# A nanobody on the helices and strands of an ABM domain

The surface covered by the binder belonged to a bacterial ABM domain-containing protein, and it ran from a helical face across a proline-rich loop to the neighbouring strands. The binder was a nanobody of 113 residues that met this surface mainly through its CDR1, CDR2 and CDR3 loops.

Target sequence: MTIHLRLRVAAARRDEFLAFLRDAVPFYERPGGIRVRLLRDERDPETYIEVIEYASRDAYERDQQRVEHDLEMRARLQRWRALLEGPPVVEVYAEDERSVQPVVEGKS

Starting nanobody: QVQLVESGGGLVQPGRSLRLSCAASGYGLTIILWAWYRQAPGKQRELVASILYSFIPFYADSVKGRFTISRDNGKNTVYLQMNSLKPEDTAVYYCNVDSRPYWGQGTQVTVSS

Co-folded model of the target and the binder:
């Protein structure tokens, strides 16, 4: 399961946001089965996508317990919110193995 | 198939309160973002409030301080507490999950003297 959080961060807060994530991402990834990346929109430097990949739905559900109840996670999430210029836009994906398979049988 | 059922709307006088609920059924996936939108006749649907799986909420300026969004992950349910209602809040209210183009029938909120 892959989550895209499209975010806006003011230019003046960019260095603080990046420093926050550099510290926070290892904490997010610690349980395993979680990978976090940050993409920046090359045409709008205030727009980012935080990409969160869970290896399985079980990995997501285990992390949800931490997201809801772990005080350190809660504190980091509140700091994360304070750096944003408004609500994120969310998209949720799963890999569709059938759609990425070659449609041409007998590959040349 | 995902079904979204909004409830709790009604006709109320200005200054009163309403609490909206929305339940998702048939959703085999975890909901990352709940949102409430509203649409008045002849207007575009607008975002009112949203709340992430982390319980971090976001509000439109027009409702900040008056409306409160909350979620119950165990019940797959989102709520909107609407206080100090104004005639401008009159609209059909829709919930939404994960920014998907899936909509229920909505629930009518009418604020009128």
């Amino acid at each position: 399961m892959t989550i895209h959080l499209r975010l806006r961060v003011a230019a003046a807060r960019r260095d603080e946001f990046l420093a926050f994530l550099r510290d926070a991402v290892p904490f997010y990834e610690r349980p395993g089965g979680i990978r976090v990346r940050l993409l920046r929109d090359e045409r709008d430097p205030e727009t980012y996508i935080e990409v969160i990949e869970y290896a399985s739905r079980d990995a997501y559900e285990r992390d949800q317990q931490r997201v809801e109840h772990d005080l350190e996670m809660r504190a980091r999430l509140q700091r994360w919110r304070a750096l944003l210029e408004g609500p994120p836009v969310v998209e949720v994906y799963a890999e569709d193995e059938r759609s990425v398979q070659p449609v041409v049988e007998g590959k040349s | 198939q995902v079904q979204l059922v909004e409830s709790g709307g009604g006709l109320v006088q200005p200054g009163r309160s309403l609490r909206l609920s929305c339940a998702a059924s048939g959703y085999g996936l975890t909901i990352i973002l709940w949102a409430w939108y509203r649409q008045a006749p002849g207007k575009q649907r607008e975002l009112v409030a949203s709340i992430l799986y982390s319980f971090i909420p976001f509000y439109a300026d027009s409702v900040k301080g008056r409306f409160t969004i909350s979620r119950d992950n165990g019940k797959n349910t989102v709520y909107l507490q609407m206080n100090s209602l104004k005639p401008e809040d009159t609209a059909v209210y829709y919930c939404n999950v994960d920014s998907r183009p899936y909509w229920g029938q909505g629930t009518q909120v009418t604020v009128s003297s």

All structures and binding effects described here were inferred by computation, not observed. Each variant was made from the running best, initially the starting design, and compared with it. Residues are numbered sequentially along each chain, without an antibody scheme, and all mutations were in the binder.

## CDR1 and CDR2 at the helical face

For the variant combining Ser50 to Lys and Tyr53 to Asp, predicted affinity fell sharply. Tyr53 had rested against target Tyr60 and Val67, with a backbone hydrogen bond to target Gln64, while Ser50 only grazed target Pro87. The variant could not be placed reliably on the target. New charges near nonpolar surface may have been responsible, but neither mutation was tested alone.

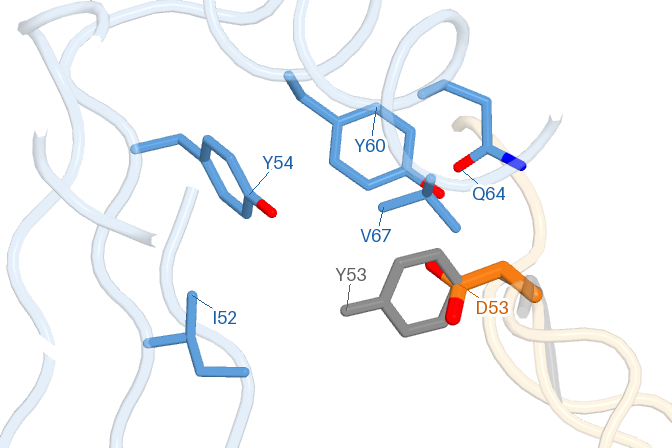
Tyr53 to Asp, overlaid on the earlier pose near target Tyr60, Gln64 and Val67, with the old side chain gray, the new one orange and target residues blue. The close-ups each come from a single predicted structure, whose polar contacts are dashed; the text follows the consensus of the predictions, so the two can differ.

Where Ile31 was changed to Tyr, modelled affinity climbed steeply, and the variant became the running best. Neither side chain kept a steady contact with the target. Nearby, however, binder Leu29 settled against target Met1 and Tyr60, and binder Thr30 exchanged its packing on that tyrosine for a backbone hydrogen bond. The mutation may therefore have acted indirectly, by reshaping CDR1.

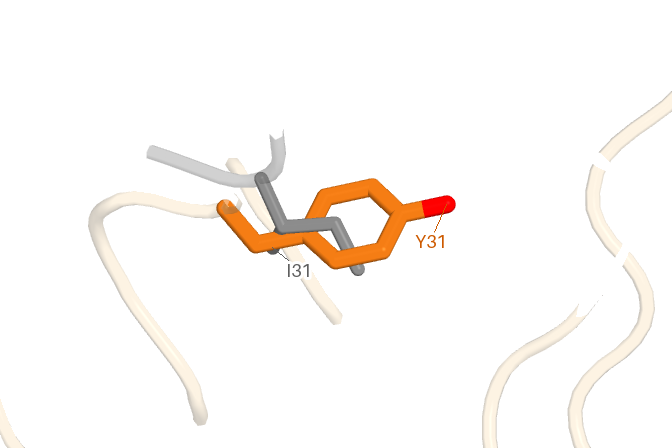
Ile31 to Tyr, with no target residue near enough to be drawn.

Binding was evaluated for Ile32 to Gln together with Ser50 to Met, a pair predicted to hurt it. Ile32 had lain against target Ile3, Tyr60 and Val90, whereas the glutamine turned to target Gln64. Met50 reached target Pro87, but binder Leu29 lost target Met1 and Tyr60. Withdrawing a hydrophobic side chain from a hydrophobic patch was a plausible cause, although the methionine may have shared the blame.

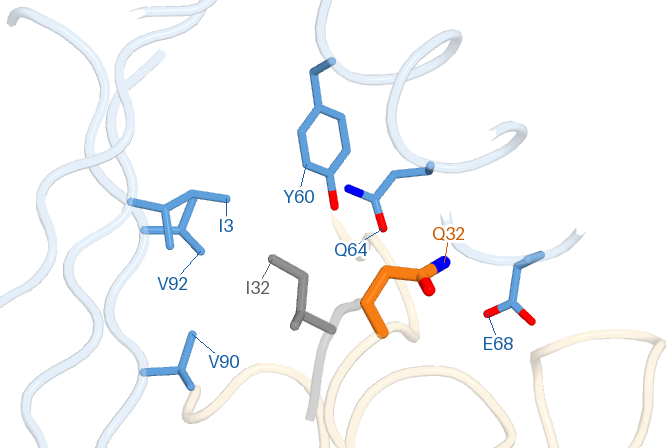
Ile32 to Gln among target Ile3, Tyr60, Gln64 and Val90.

## CDR3 at the strand edge

The Ser99 to Asn variant had a computed affinity similar to that of the running best and was not kept. Both side chains formed a hydrogen bond to the backbone of target Val90. The asparagine also touched target Val89, which apparently added little.

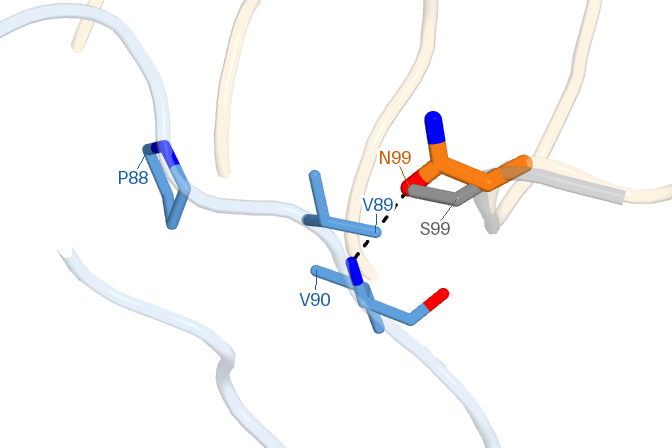
Ser99 to Asn beside target Pro88, Val89 and Val90.

## Along the helices and their borders

Leu29 to Gln made predicted binding weaker. The leucine had fitted against target Met1, Arg57 and Tyr60, but the glutamine found no lasting partner, and binder Thr30 lost its backbone hydrogen bond to target Glu61. A polar amide was probably more comfortable in water than against this patch.

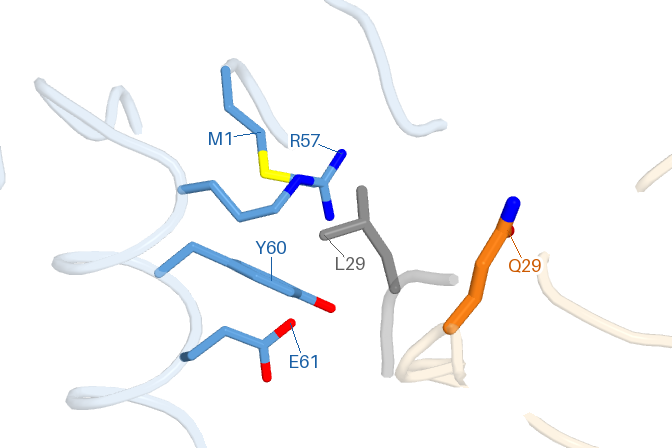
Leu29 to Gln near target Met1, Arg57, Tyr60 and Glu61.

The Tyr53 to Phe variant kept about the same modelled affinity, leaving the running best unchanged. The ring still lay on target Val67 and Leu77 and now also reached Trp80, while binder Ser54 lost a backbone hydrogen bond to target Glu68. The tyrosine's hydroxyl group seemed dispensable.

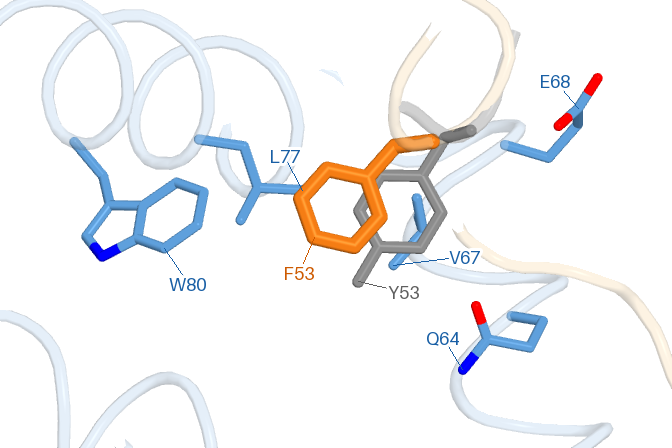
Tyr53 to Phe with target Val67, Leu77 and Trp80.

For the variant pairing Leu33 to Lys with Tyr53 to Arg, expected affinity dropped far below the running best. Lys33 retained contact with target Val90 and added a hydrogen bond to the backbone of target Pro88. Arg53 formed a salt bridge with target Glu68 but gave up Val67 and Leu77. The nanobody shifted, and its Leu29 left target Met1, Arg57 and Tyr60. The new polar bonds apparently could not repay the lost packing.

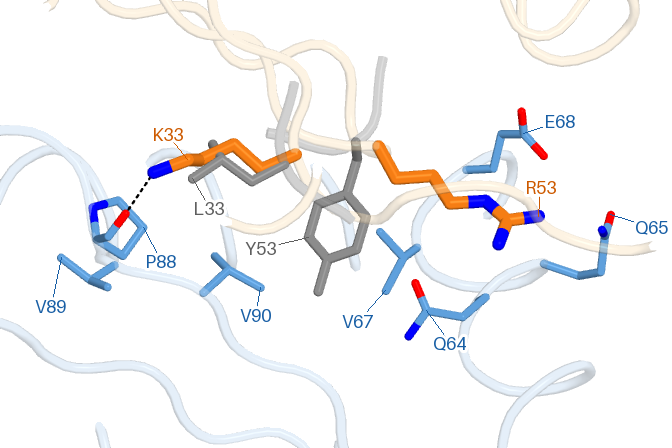
Tyr53 to Arg and Leu33 to Lys, with target Gln64, Glu68, Pro88 and Val90.

Where Leu33 to Ile and Ile56 to Leu were made together, predicted affinity rose, and both were carried forward. Position 33 stayed on target Val90. Leu56 kept target Leu77 and Arg81 and extended to Gln78, while binder Leu29 gained target Glu61. Both mutations preserved hydrophobicity and only moved a branch point, which suggested a better fit of shape, though neither could be credited alone.

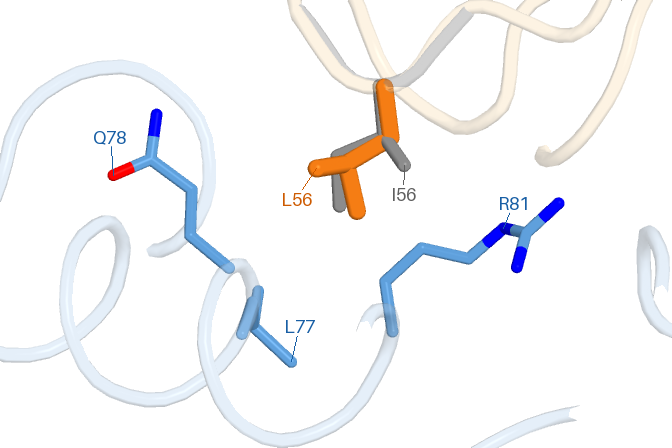
Ile56 to Leu against target Leu77, Gln78 and Arg81.

Ser54 to Arg was evaluated with Phe55 to Val, and the pair badly hurt computed binding. A salt bridge replaced the serine's hydrogen bonds to target Glu68. Phe55 had spread over target Val67, Arg74, Leu77 and Gln78, whereas the smaller valine met only Glu68 and Arg74. The binder moved, again displacing its Leu29. Either the lost ring or the bulky arginine could have unseated CDR2.

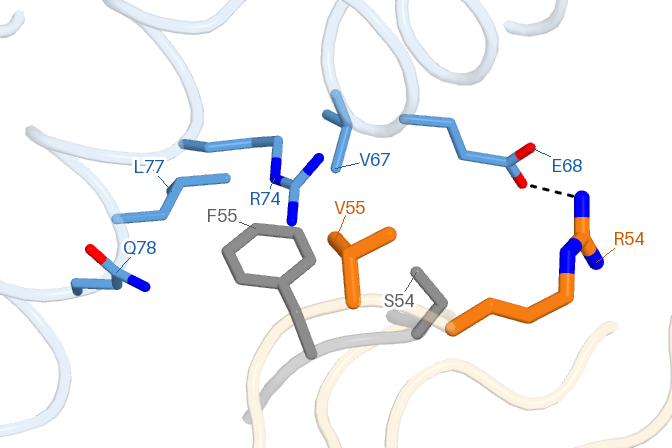
Phe55 to Val and Ser54 to Arg near target Val67, Glu68, Arg74, Leu77 and Gln78.

## Polar groups facing strand and helix

Ser99 to Asn, now made in the design carrying Ile33 and Leu56, gave a predicted affinity close to the running best and was set aside. As before, the hydrogen bond to the backbone of target Val90 persisted, and touching target Val89 brought no evident benefit.

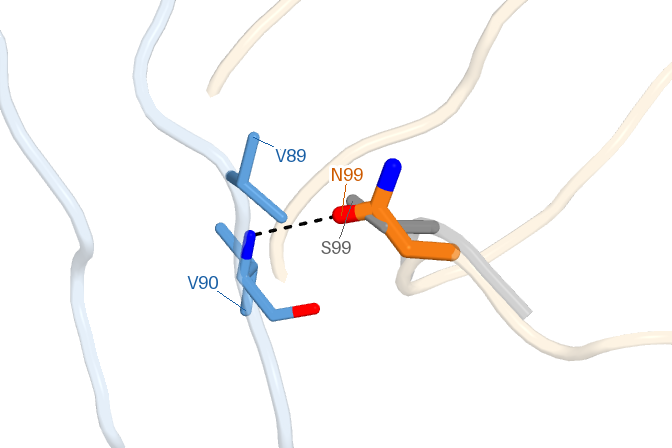
Ser99 to Asn next to target Val89 and Val90.

Tyr53 to Phe, repeated in the same background, made no appreciable difference to modelled binding, so the tyrosine stayed. Either ring covered target Val67 and Leu77, supporting the inference that the ring mattered more than its hydroxyl.

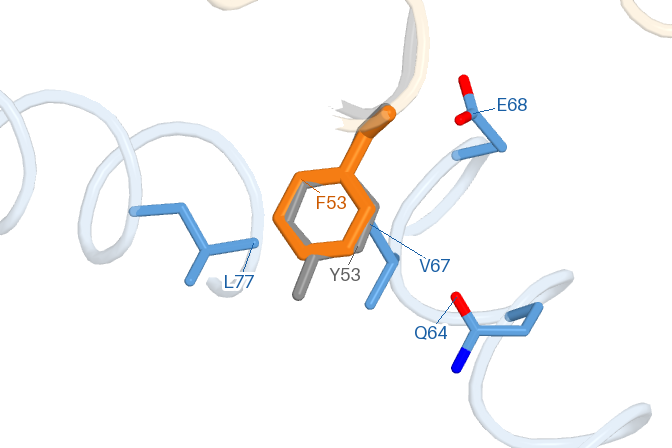
Tyr53 to Phe beside target Gln64, Val67, Glu68 and Leu77.

The Pro57 to Thr variant roughly retained its computed affinity and was not adopted. The proline had no stable contact, while the threonine made a backbone hydrogen bond to target Arg81, and binder Leu56 reached target Trp80. Binder Leu29, however, lost target Met1, Arg57 and Tyr60. Gains around CDR2 may have offset losses at CDR1.

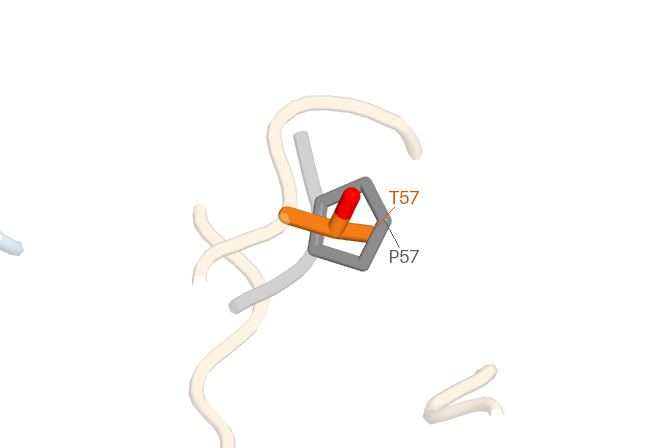
Pro57 to Thr, with no target residue within drawing distance.

## The strands and the proline-rich loop

For the Arg100 to Leu variant, predicted affinity rose, making it the new running best. The arginine's salt bridge to target Glu91 disappeared, and the leucine made no steady contact of its own, although binder Asp98 came to rest on target Val92. Exposed salt bridges are often worth little because water competes for both charges. CDR3 may also have sat more favorably, but the contacts did not fully explain the gain.

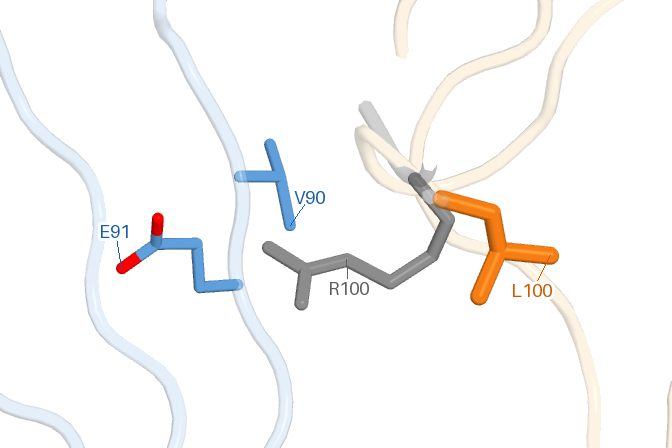
Arg100 to Leu near target Val90 and Glu91.

Where Asp98 was changed to Leu, modelled affinity fell steeply. The leucine kept target Val92 and added Val90, seemingly a good hydrophobic match. Elsewhere, binder Leu29, Leu52 and Phe55 lost target Glu61, Pro88 and Gln78, respectively. The local contacts did not account for so large a loss, and the aspartate may have been supporting the shape of CDR3.

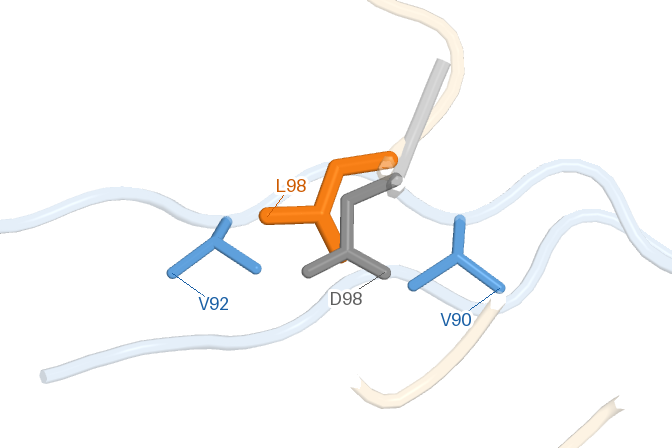
Asp98 to Leu facing target Val90 and Val92.

Binding was evaluated for Phe58 to Ile, which was predicted to harm it severely. The phenylalanine had lain on target Pro87, and the isoleucine touched that proline as well as target Arg81 and Gly86. Aromatic faces stack well against proline rings, so the wider contact of a branched side chain may have been a poor substitute.

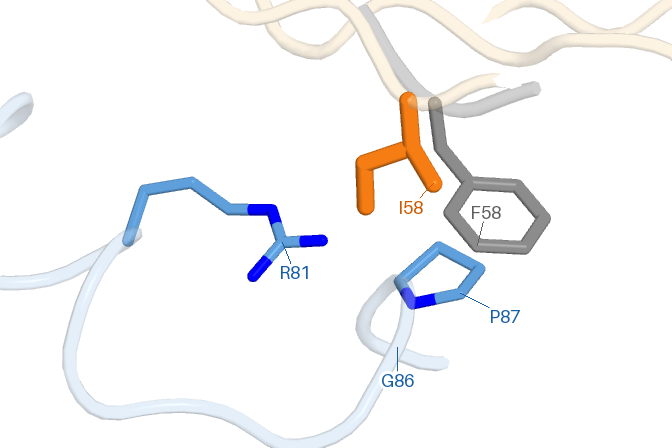
Phe58 to Ile at target Arg81, Gly86 and Pro87.

## The patches beneath CDR2 and CDR1

The Phe55 to Trp variant had a lower computed affinity than the running best. The indole kept target Arg74, Leu77 and Gln78 and reached Glu68, but traded packing on target Val67 for a hydrogen bond to its backbone. Binder Leu56 lost target Gln78, and binder Asp98 lost target Val92. The larger ring appeared to fit only at a cost to other contacts.

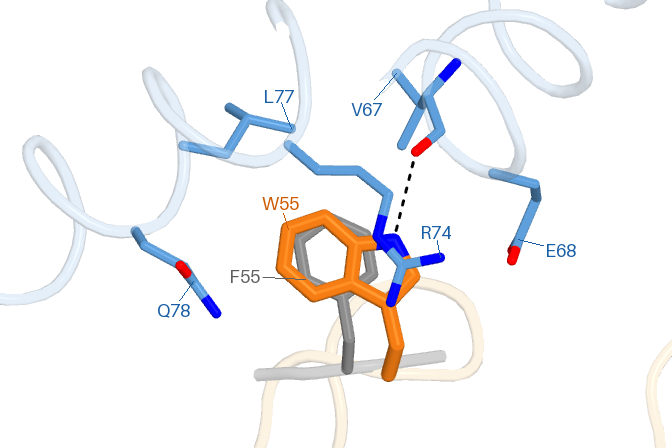
Phe55 to Trp among target Val67, Glu68, Arg74, Leu77 and Gln78.

Ile32 to Tyr made expected binding much weaker. The tyrosine touched the same target residues, Ile3, Tyr60 and Val90, so its partners alone did not explain the result. Binder Leu29 lost target Glu61 and binder Asp98 lost target Val92, hinting that a long, hydroxyl-tipped ring fitted poorly where the compact isoleucine had been.

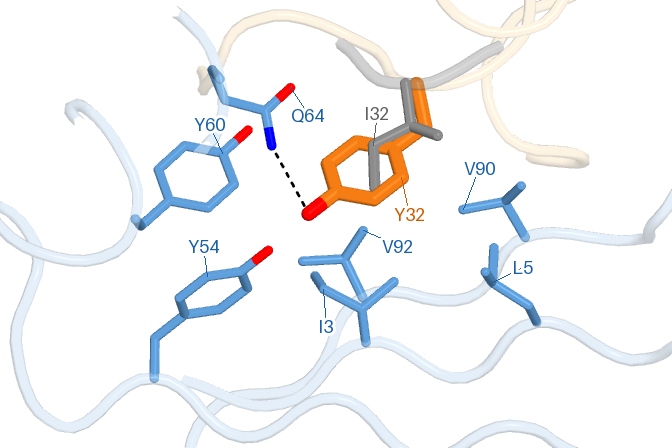
Ile32 to Tyr with target Ile3, Tyr60, Val90 and their neighbours.

The Leu56 to Asp variant lost much of its predicted affinity. The aspartate formed a salt bridge with target Arg81 but abandoned Leu77 and Gln78. Further away, binder Ile32 lost target Tyr60 and binder Leu52 lost target Pro88. The charge pair probably could not compensate for the missing nonpolar contact and the cost of stripping water from a carboxylate.

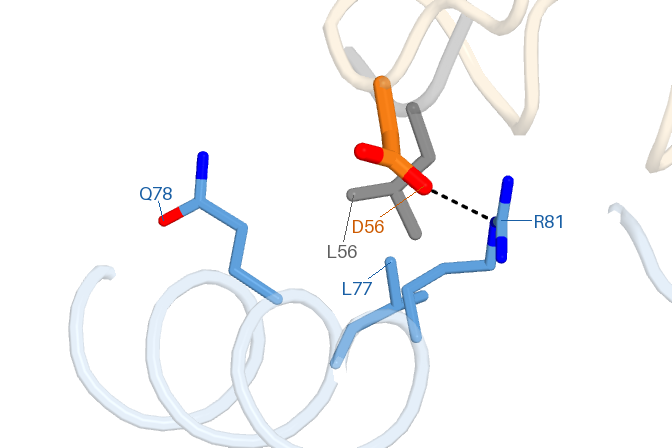
Leu56 to Asp beside target Leu77, Gln78 and Arg81.

For the variant joining Leu29 to Phe with Phe55 to Thr, modelled affinity fell. Phe29 held target Arg57, Tyr60 and Glu61 but no longer reached Met1. Thr55 made a backbone hydrogen bond to target Gln78 in place of the former ring's broad packing. Position 55 saw the greater change in contacts, but the effects of the mutations could not be separated.

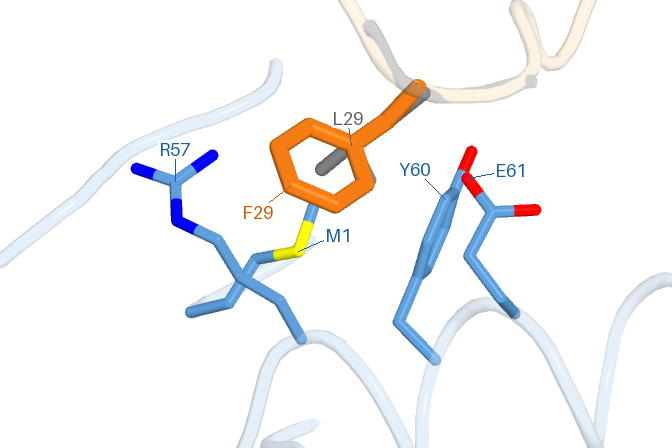
Leu29 to Phe near target Met1, Arg57, Tyr60 and Glu61.

## The interface as a whole

The best design overall carried Ile31 to Tyr, Leu33 to Ile, Ile56 to Leu and Arg100 to Leu. It was predicted to bind far better than the starting nanobody, and its interface was modelled with confidence.

Final nanobody: QVQLVESGGGLVQPGRSLRLSCAASGYGLTYIIWAWYRQAPGKQRELVASILYSFLPFYADSVKGRFTISRDNGKNTVYLQMNSLKPEDTAVYYCNVDSLPYWGQGTQVTVSS

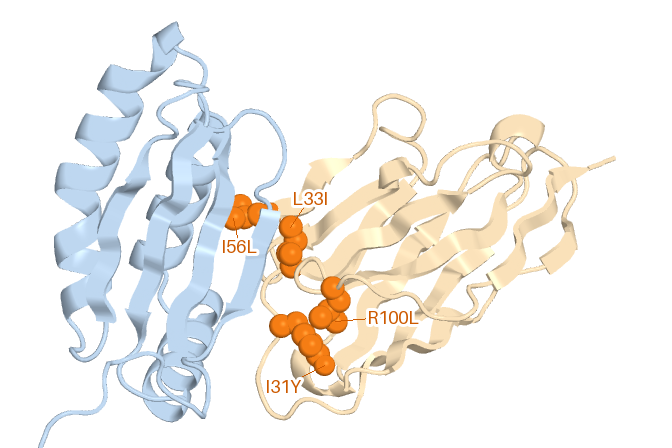
The final complex, with the target pale blue, the binder pale orange and the side chains that differ from the start as orange spheres.

The predictions favored a binder that covered this target's nonpolar patches with closely fitting hydrophobic side chains. In CDR1, that meant leucine at 29 against target Met1 and Tyr60, a compact isoleucine at 32 among target Ile3, Tyr60 and Val90, and an aliphatic residue at 33. In CDR2, it meant tyrosine or phenylalanine at 53, phenylalanine at 55 and leucine at 56, all around target Leu77, with phenylalanine at 58 on target Pro87.

The favored polar contacts ran from binder Thr30 to target Glu61, from binder Ser54 to target Glu68, and from serine or asparagine at 99 to the backbone of target Val90. The models also preferred binder Tyr31, Asp98 and Leu100, perhaps for their influence on loop shape.

The predictions argued against putting charged or polar residues on the hydrophobic patches, enlarging the side chains at binder positions 32 and 55, and replacing binder Phe58 or Asp98 with a branched aliphatic residue. Every variant that gained a salt bridge while surrendering packing was predicted to bind far more weakly.